User: My target is a cyclin-like domain-containing protein from leotiomyceta: MAPISSAVGHLTNPLLTSQQLIQHRDYDSEDGQSIRYAQAQLTSVAGILLRLPQEVIAQAIVLLQRFLICTRPVDRENFSPRLQSAASIYLAAKSSATPVSPRSIVNVYGYLTSKASCLISLNPSGAPDQPDPTEYIVSEGTYEKERQRLFVCESTILAGLGFDTHVALPHGLALTYLQALGASTPTLCRRVFEHLNGGLLSPQWLYLTHQPNALAVAAIYLAAREIDVKLVEVNWWEVFDVDREDLGFLVLAFGSLENFAAVEREKWEGKALSLD

My starting design is a 94-residue minibinder: MSLREEARELVEEFLEDDDFIERVARYVDDDDDDDDELVAKVREVVRDVDKDELIEIVERALANQPEISARDIAREVLFFALTSDEFLEKLRRR

Folding the sequences together gives this model.
Amino acid sequence: MAPISSAVGHLTNPLLTSQQLIQHRDYDSEDGQSIRYAQAQLTSVAGILLRLPQEVIAQAIVLLQRFLICTRPVDRENFSPRLQSAASIYLAAKSSATPVSPRSIVNVYGYLTSKASCLISLNPSGAPDQPDPTEYIVSEGTYEKERQRLFVCESTILAGLGFDTHVALPHGLALTYLQALGASTPTLCRRVFEHLNGGLLSPQWLYLTHQPNALAVAAIYLAAREIDVKLVEVNWWEVFDVDREDLGFLVLAFGSLENFAAVEREKWEGKALSLD
Amino acid sequence: MSLREEARELVEEFLEDDDFIERVARYVDDDDDDDDELVAKVREVVRDVDKDELIEIVERALANQPEISARDIAREVLFFALTSDEFLEKLRRR
Repeated sequence: MAPISSAVGHLTNPLLTSQQLIQHRDYDSEDGQSIRYAQAQLTSVAGILLRLPQEVIAQAIVLLQRFLICTRPVDRENFSPRLQSAASIYLAAKSSATPVSPRSIVNVYGYLTSKASCLISLNPSGAPDQPDPTEYIVSEGTYEKERQRLFVCESTILAGLGFDTHVALPHGLALTYLQALGASTPTLCRRVFEHLNGGLLSPQWLYLTHQPNALAVAAIYLAAREIDVKLVEVNWWEVFDVDREDLGFLVLAFGSLENFAAVEREKWEGKALSLD
Repeated sequence: MSLREEARELVEEFLEDDDFIERVARYVDDDDDDDDELVAKVREVVRDVDKDELIEIVERALANQPEISARDIAREVLFFALTSDEFLEKLRRR
């Protein structure tokens, strides 16, 4: 029983219902998309500074997104978006080959949201010309407080997920599909992974509404089109169990990420967006 | 120049930069060690680091933040790698 279930569950994720999407839209804040995008960027950059593998970072982002949509805002209002991000990284890293200490997490997150960093500067008018992490110090008192908040938030996230931290990711499938299509060149593979990783930053819940095979196929389609690589098989996406409607939506969603980022940059120029 | 080659050049530059190494040493120093002795210890551990791993992490960070100076990204990434728990444990052994 378990081996068969594990093989099937290994390749798929629980997907959001239409009711969950409607409820979230009804409760979403005016700047909710901006906050989720900034929060996902923070999670990605923090994971890189913590030297986490991309698969752990991707898992952390998906777990965070599941938590956000499956819990009521009132049940998580005591946890800032920054703390939610940190707890999601901590949760994902604990079950990986590269666990990280609470002190490392508190230091990285404190730095990234401070005036000493420009990596995800949330106040562009205050960002330094040359960021210098050696000028940022987390006091012992601040560390002790933030460590306690981190542990409580992680426990709340884990409980909200029903203690299920499994995430199926599209990246391995994309490589397998590219090999099957005879198109696994370094240039195309790199562009496909860029789209898949960009999709994690999207506030459209792409990883919660579509299975990994659809995400992989859409990223391949878009990347191949951008690089002018011809895939010889007619309707090749159907071989990977993806229909044209899902493909069309996801290609547009991936393709819109660059414009969304530009609009966000203009919207927040000279302004502050707090994740505290 | 490829992103990986740019990352390699930046990693090699910072690991040989006396000012950067002294800043790392100052961060881990709490008034008890001789500055010259601690800097020498940091240099010894730095010689033993897996440069390919550092190059990869810098490359990932450069790809993730194309609008930020490559030098600034490399400085932040390398500082946190050289002040990680793993690195500090290696430093204590010497």

How does it sit?

Expert: Mainly on helices 4 and 5 and their connecting loop. Helix 4 meets target S44, I48, R51 and Q54, the loop reaches L119 and R265, and helix 5 lies against L49, Y111 and P133. All structures and binding effects here are computed, not measured. Each candidate is compared with the parent sequence, the best design so far.

User: How would Y27→W/V77→W change the interaction with the target?

Expert: It is predicted to weaken it greatly. In the parent sequence, binder Y27 rests against target I137, and V77 against L49. The candidate cannot be placed reliably, so its contacts are unknown. Tryptophan may be too bulky for valine's space, but neither substitution is tested alone.

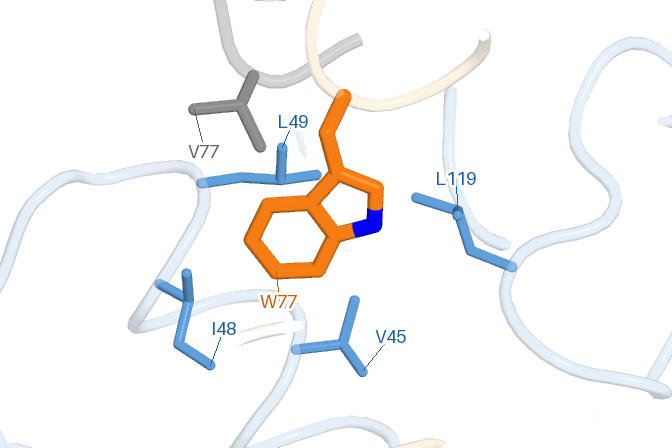
V77→W near target V45, I48, L49 and L119, with the old side chain gray, the new one orange and target residues blue. In every panel, a dashed line is a polar contact in that particular model; the discussion ignores those that don't recur across predictions.

User: Might R23→A/Q65→F be expected to bind more poorly?

Expert: Yes, poorer binding is expected. Alanine gives up binder R23's salt bridge with target D132. F65 lies against target V45 and L119, but its ring cannot reproduce glutamine's hydrogen bond to the L119 backbone. Either polar loss could matter.

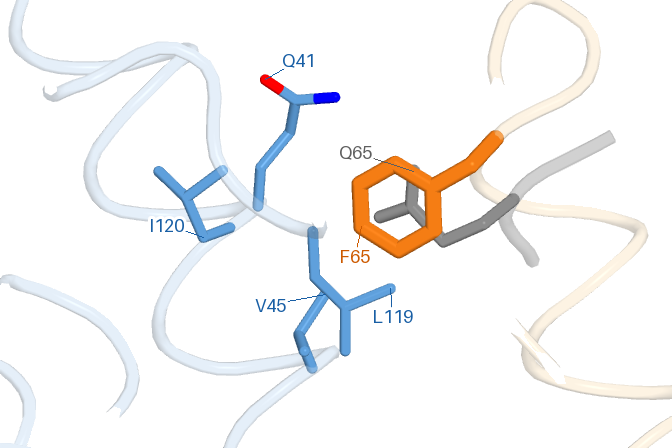
Q65→F beside target Q41, V45, L119 and I120.

User: Can I order I73→A/E76→M without worrying about losing binding?

Expert: No, predicted binding drops. Binder M76 still touches target Y111 but lacks glutamate's hydrogen bond to it. Binder positions 68, 73 and 76 also lose contact with target L119, suggesting a looser hold on that loop.

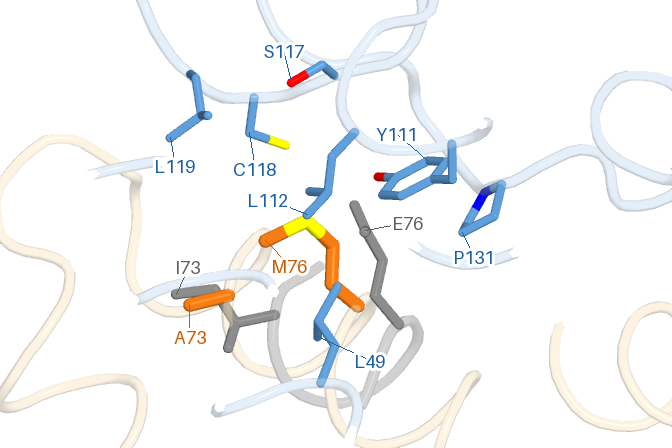
I73→A/E76→M among target L49, Y111, C118 and L119.

User: If we make Q65→F/E86→S, do we lose affinity?

Expert: Yes, modelled affinity falls. Binder F65 nestles against target V45, L119 and I120, again without the backbone hydrogen bond, while serine removes E86's salt bridge with target R51. The added hydrophobic contact apparently doesn't compensate.

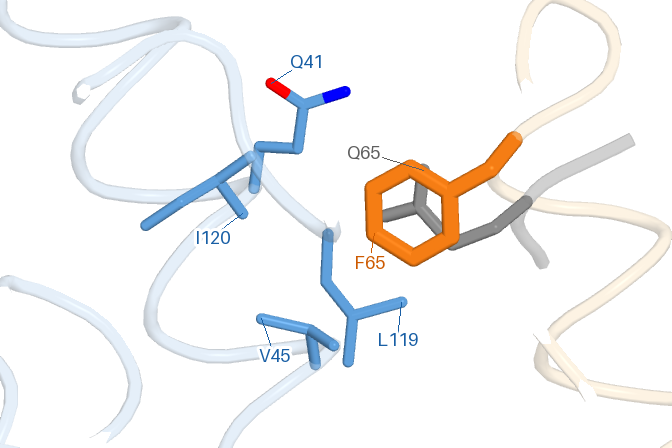
Q65→F with target Q41, V45, L119 and I120.

User: What would E16→D/R23→S do to the interaction?

Expert: It is expected to weaken it. Binder position 16 has no lasting target contact with either side chain. S23 only grazes target T134 and lacks arginine's salt bridge with D132, which seems the likelier cause.

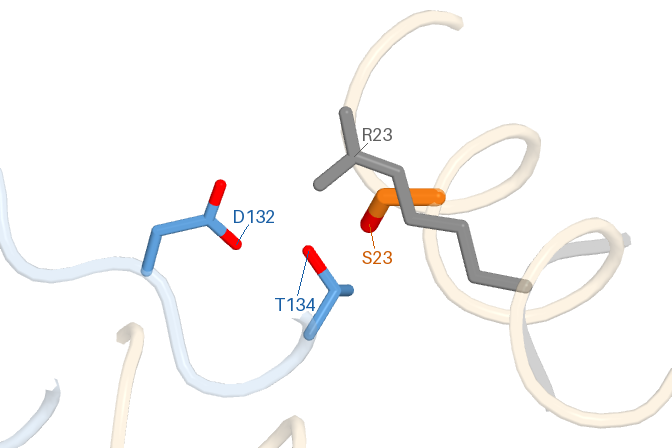
R23→S near target D132 and T134.

User: Might R60→E/A61→K bind more poorly?

Expert: Yes, much poorer binding is expected, and no dependable binding arrangement emerges. In the parent sequence, R60 hydrogen-bonds to target Q54 and the L52 backbone, while A61 brushes I48. Glutamate cannot donate hydrogen bonds as arginine does, and lysine may crowd a charge against a hydrophobic surface.

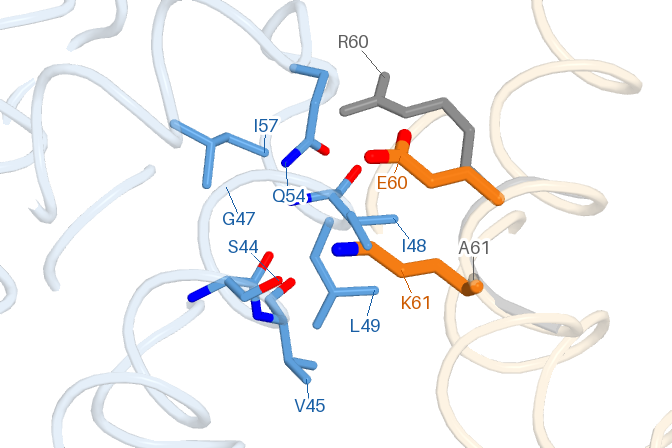
R60→E/A61→K laid onto the parent sequence's pose, near target I48, L49 and Q54.

User: Can I order E67→W/R75→S and keep binding?

Expert: No, binding is predicted to drop sharply. Binder E67 forms a salt bridge with target R265, and R75 hydrogen-bonds to the P131 backbone. Tryptophan has no charge and serine little reach, so both links may go, though the candidate's placement is too uncertain to tell.

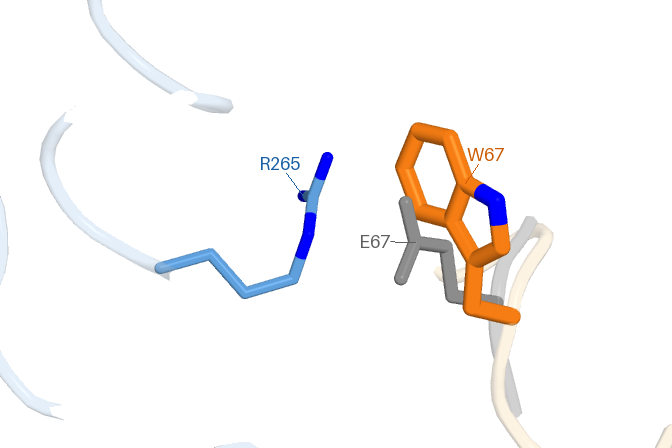
E67→W laid onto the parent sequence's pose, beside target R265.

User: If we make V24→L/E76→D, does affinity suffer?

Expert: No, predicted affinity rises greatly, and this becomes the parent sequence. Binder E76 already hydrogen-bonds to target Y111. The shorter D76 keeps that link and adds a backbone hydrogen bond with Y111, plus hydrogen bonds to S117 and the C118 backbone. Aspartate plausibly lets helix 5 settle closer to this loop. Binder position 24 has no stable target contact before or after, though leucine could help indirectly.

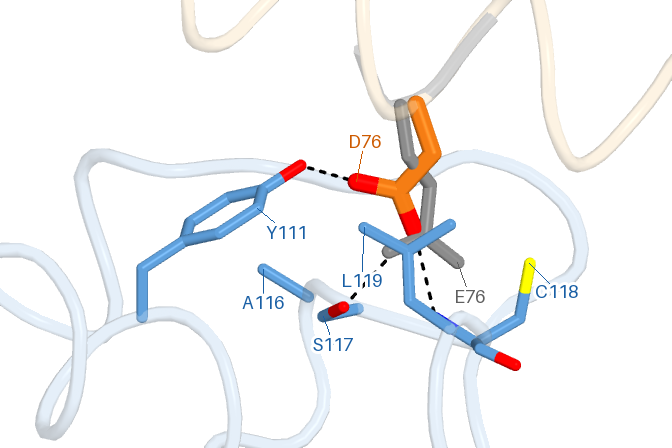
E76→D with target Y111, S117, C118 and L119, the old binder laid onto the new pose.

User: How would D72→E/E86→K affect the interaction?

Expert: It would weaken it greatly, by prediction. Binder D72 only skims target C118, and E86 now only skims R51. E72 contacts C118 more fully and K86 disengages, but the binder shifts, losing E53's salt bridge with R51 and Q65's hydrogen bond to the L119 backbone. Repulsion between lysine and R51 might contribute.

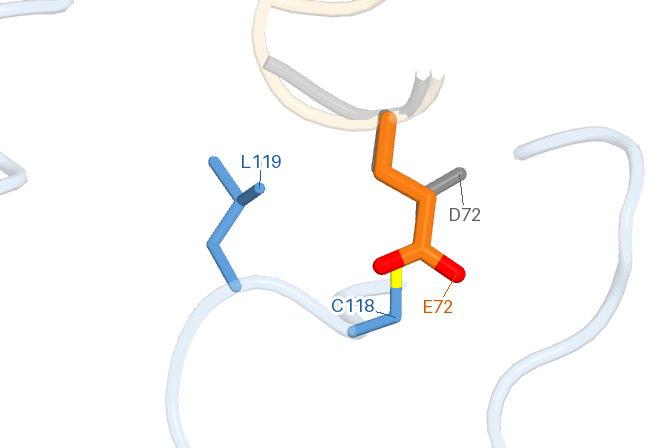
D72→E beside target C118 and L119, the old binder laid onto the new pose.

User: Should I expect I73→W/T83→M to bind more poorly?

Expert: Yes, far poorer binding is expected. Binder I73 sits against target L119, whereas W73 reaches V45, I48 and L49. M83 loses threonine's faint contact with target Y136. The binder moves, breaking E53's salt bridge with R51 and N64's hydrogen bond to S44. The large indole may be levering helix 4 out of place.

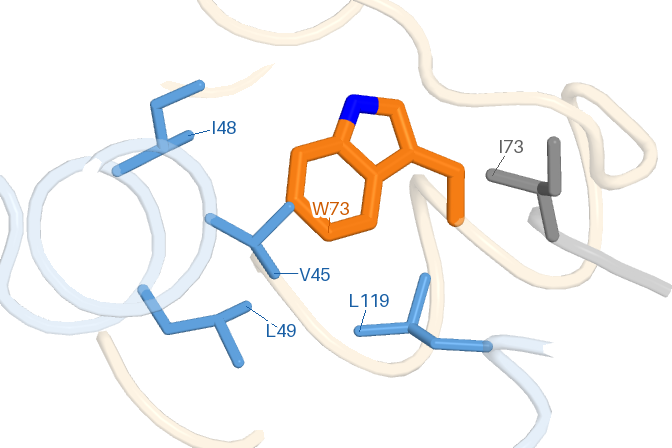
I73→W among target V45, I48, L49 and L119.

User: Can I order R23→D/A63→R without risking binding?

Expert: Yes, predicted binding improves, and both substitutions carry forward. Binder A63 makes no lasting contact, but R63 reaches target E194 to form a salt bridge, despite the positive R190 nearby. In this parent sequence, R23 hydrogen-bonds to target Q130 instead of pairing with D132, and D23 gives that up. The new bridge plausibly outweighs the loss.

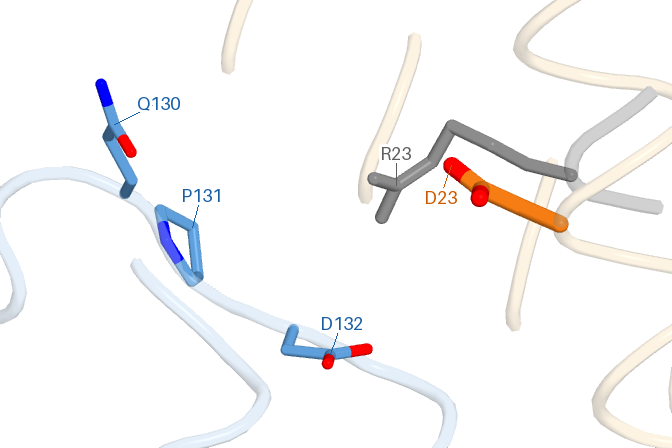
R23→D near target Q130, P131 and D132.

User: If we make D23→L/N64→E, do we lose affinity?

Expert: No, computed affinity stays about the same, so the parent sequence stands. Binder L23 gains contact with target P133. E64 stays against I48, meets Q54 and hydrogen-bonds to N197 in place of S44. The binder repositions and E53 loses its bridge with R51, so gains and losses may cancel.

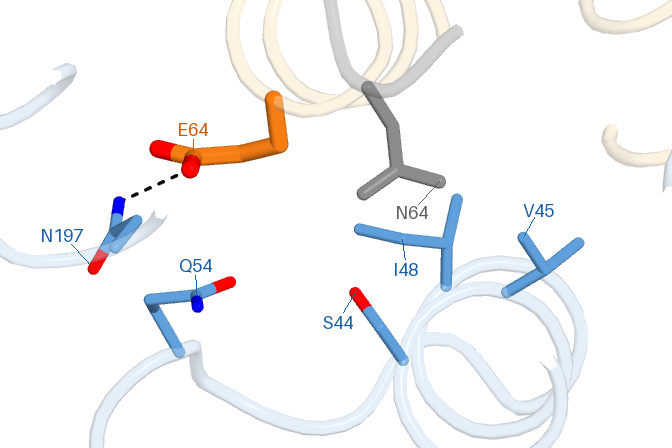
N64→E with target S44, I48, Q54 and N197.

User: How would R26→T/F79→V change the interaction?

Expert: It is predicted to strengthen it, making this the parent sequence. Binder T26 drops arginine's glancing contact with target T134, while V79 rests on P133 as phenylalanine does. Nearby, binder T83 gains contact with T134 and a backbone hydrogen bond with Y136. Smaller side chains may let this target loop approach, though neither substitution can be credited alone.

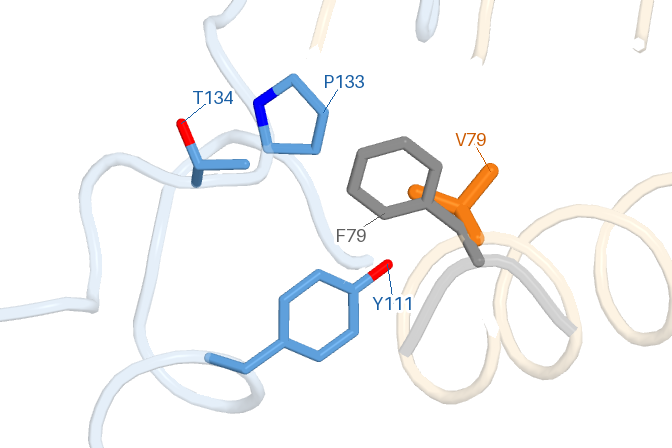
F79→V near target Y111, P133 and T134.

User: Might Y27→W/E67→Q be expected to bind less well?

Expert: No, similar binding is expected, and the parent sequence stays. Binder position 27 trades target P133 for Q130 and P131. Q67 still lies against target R265, without the salt bridge. Tolerance of W27 here suggests V77→W is the greater problem in the first candidate, although the parent sequences differ.

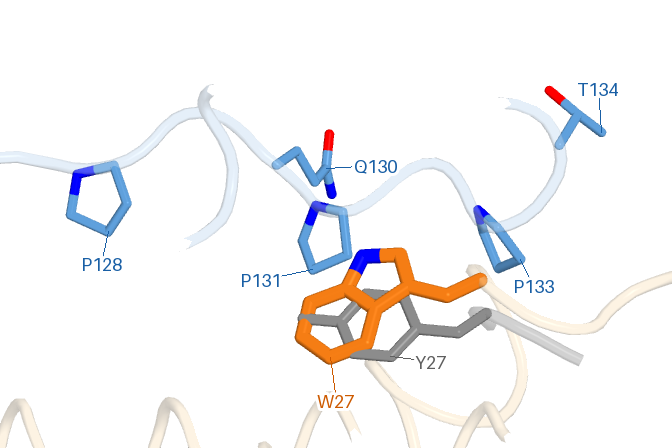
Y27→W beside target Q130, P131 and P133.

User: Can I order R63→Y/Q65→Y without losing binding?

Expert: No, modelled binding drops steeply. Binder Y63 still touches target R190 and E194 but cannot form the salt bridge. Y65 hydrogen-bonds to target S44 and the V45 backbone instead of the L119 backbone. Binder N64 loses its own bond to S44, and I68 leaves C118, so the new contacts appear to displace more useful ones.

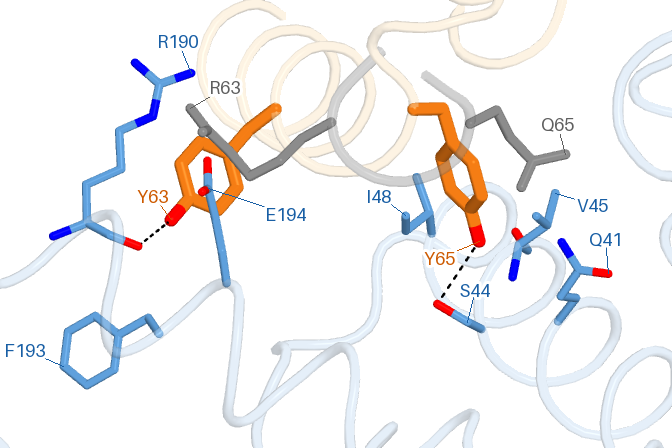
R63→Y/Q65→Y among target S44, V45, I48, R190 and E194.

User: Which design comes out best overall?

Expert: The one carrying R23→D/V24→L/R26→T/A63→R/E76→D/F79→V. It is predicted to bind far better than the start, with a confidently modelled interface.

Its sequence: MSLREEARELVEEFLEDDDFIEDLATYVDDDDDDDDELVAKVREVVRDVDKDELIEIVERALRNQPEISARDIARDVLVFALTSDEFLEKLRRR

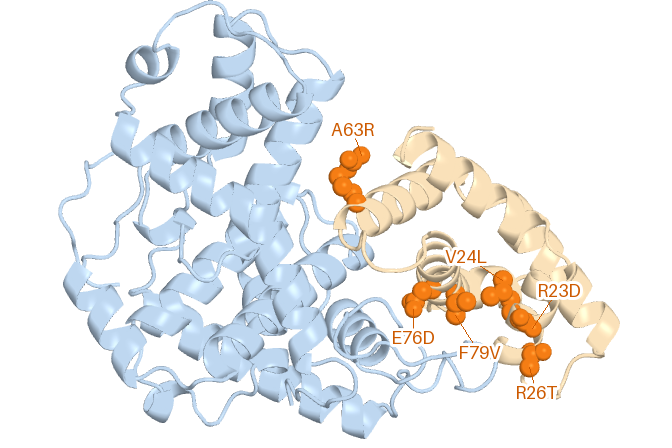
The whole final complex, target pale blue and binder pale orange, with side chains that differ from the start as orange spheres.

User: What does this target want from a binder?

Expert: Substitutions come in pairs here, so individual preferences are inferences. On helix 5, the predictions favor a short hydrogen-bonding side chain, aspartate, at 76, facing target Y111, S117 and C118. Hydrophobic binder residues surround it: I73 against L119, V77 against L49, and F80 against L49, V108 and Y111. Valine suffices at 79 against P133, with T83 meeting T134 and Y136.

Along helix 4 and the following loop, they favor specific polar pairings: binder E53 with target R51, R60 with L52 and Q54, R63 with E194, N64 with S44, and Q65 with the L119 backbone. Binder positions 27, 64 and 67 tolerate some change.

The predictions disfavor aromatics at 65, tryptophan at 73 or 77, and the pairs I73→A/E76→M, R60→E/A61→K, E67→W/R75→S and D72→E/E86→K. Overall, they favor side chains that fit closely and preserve the polar links over bulky ones that merely touch more surface.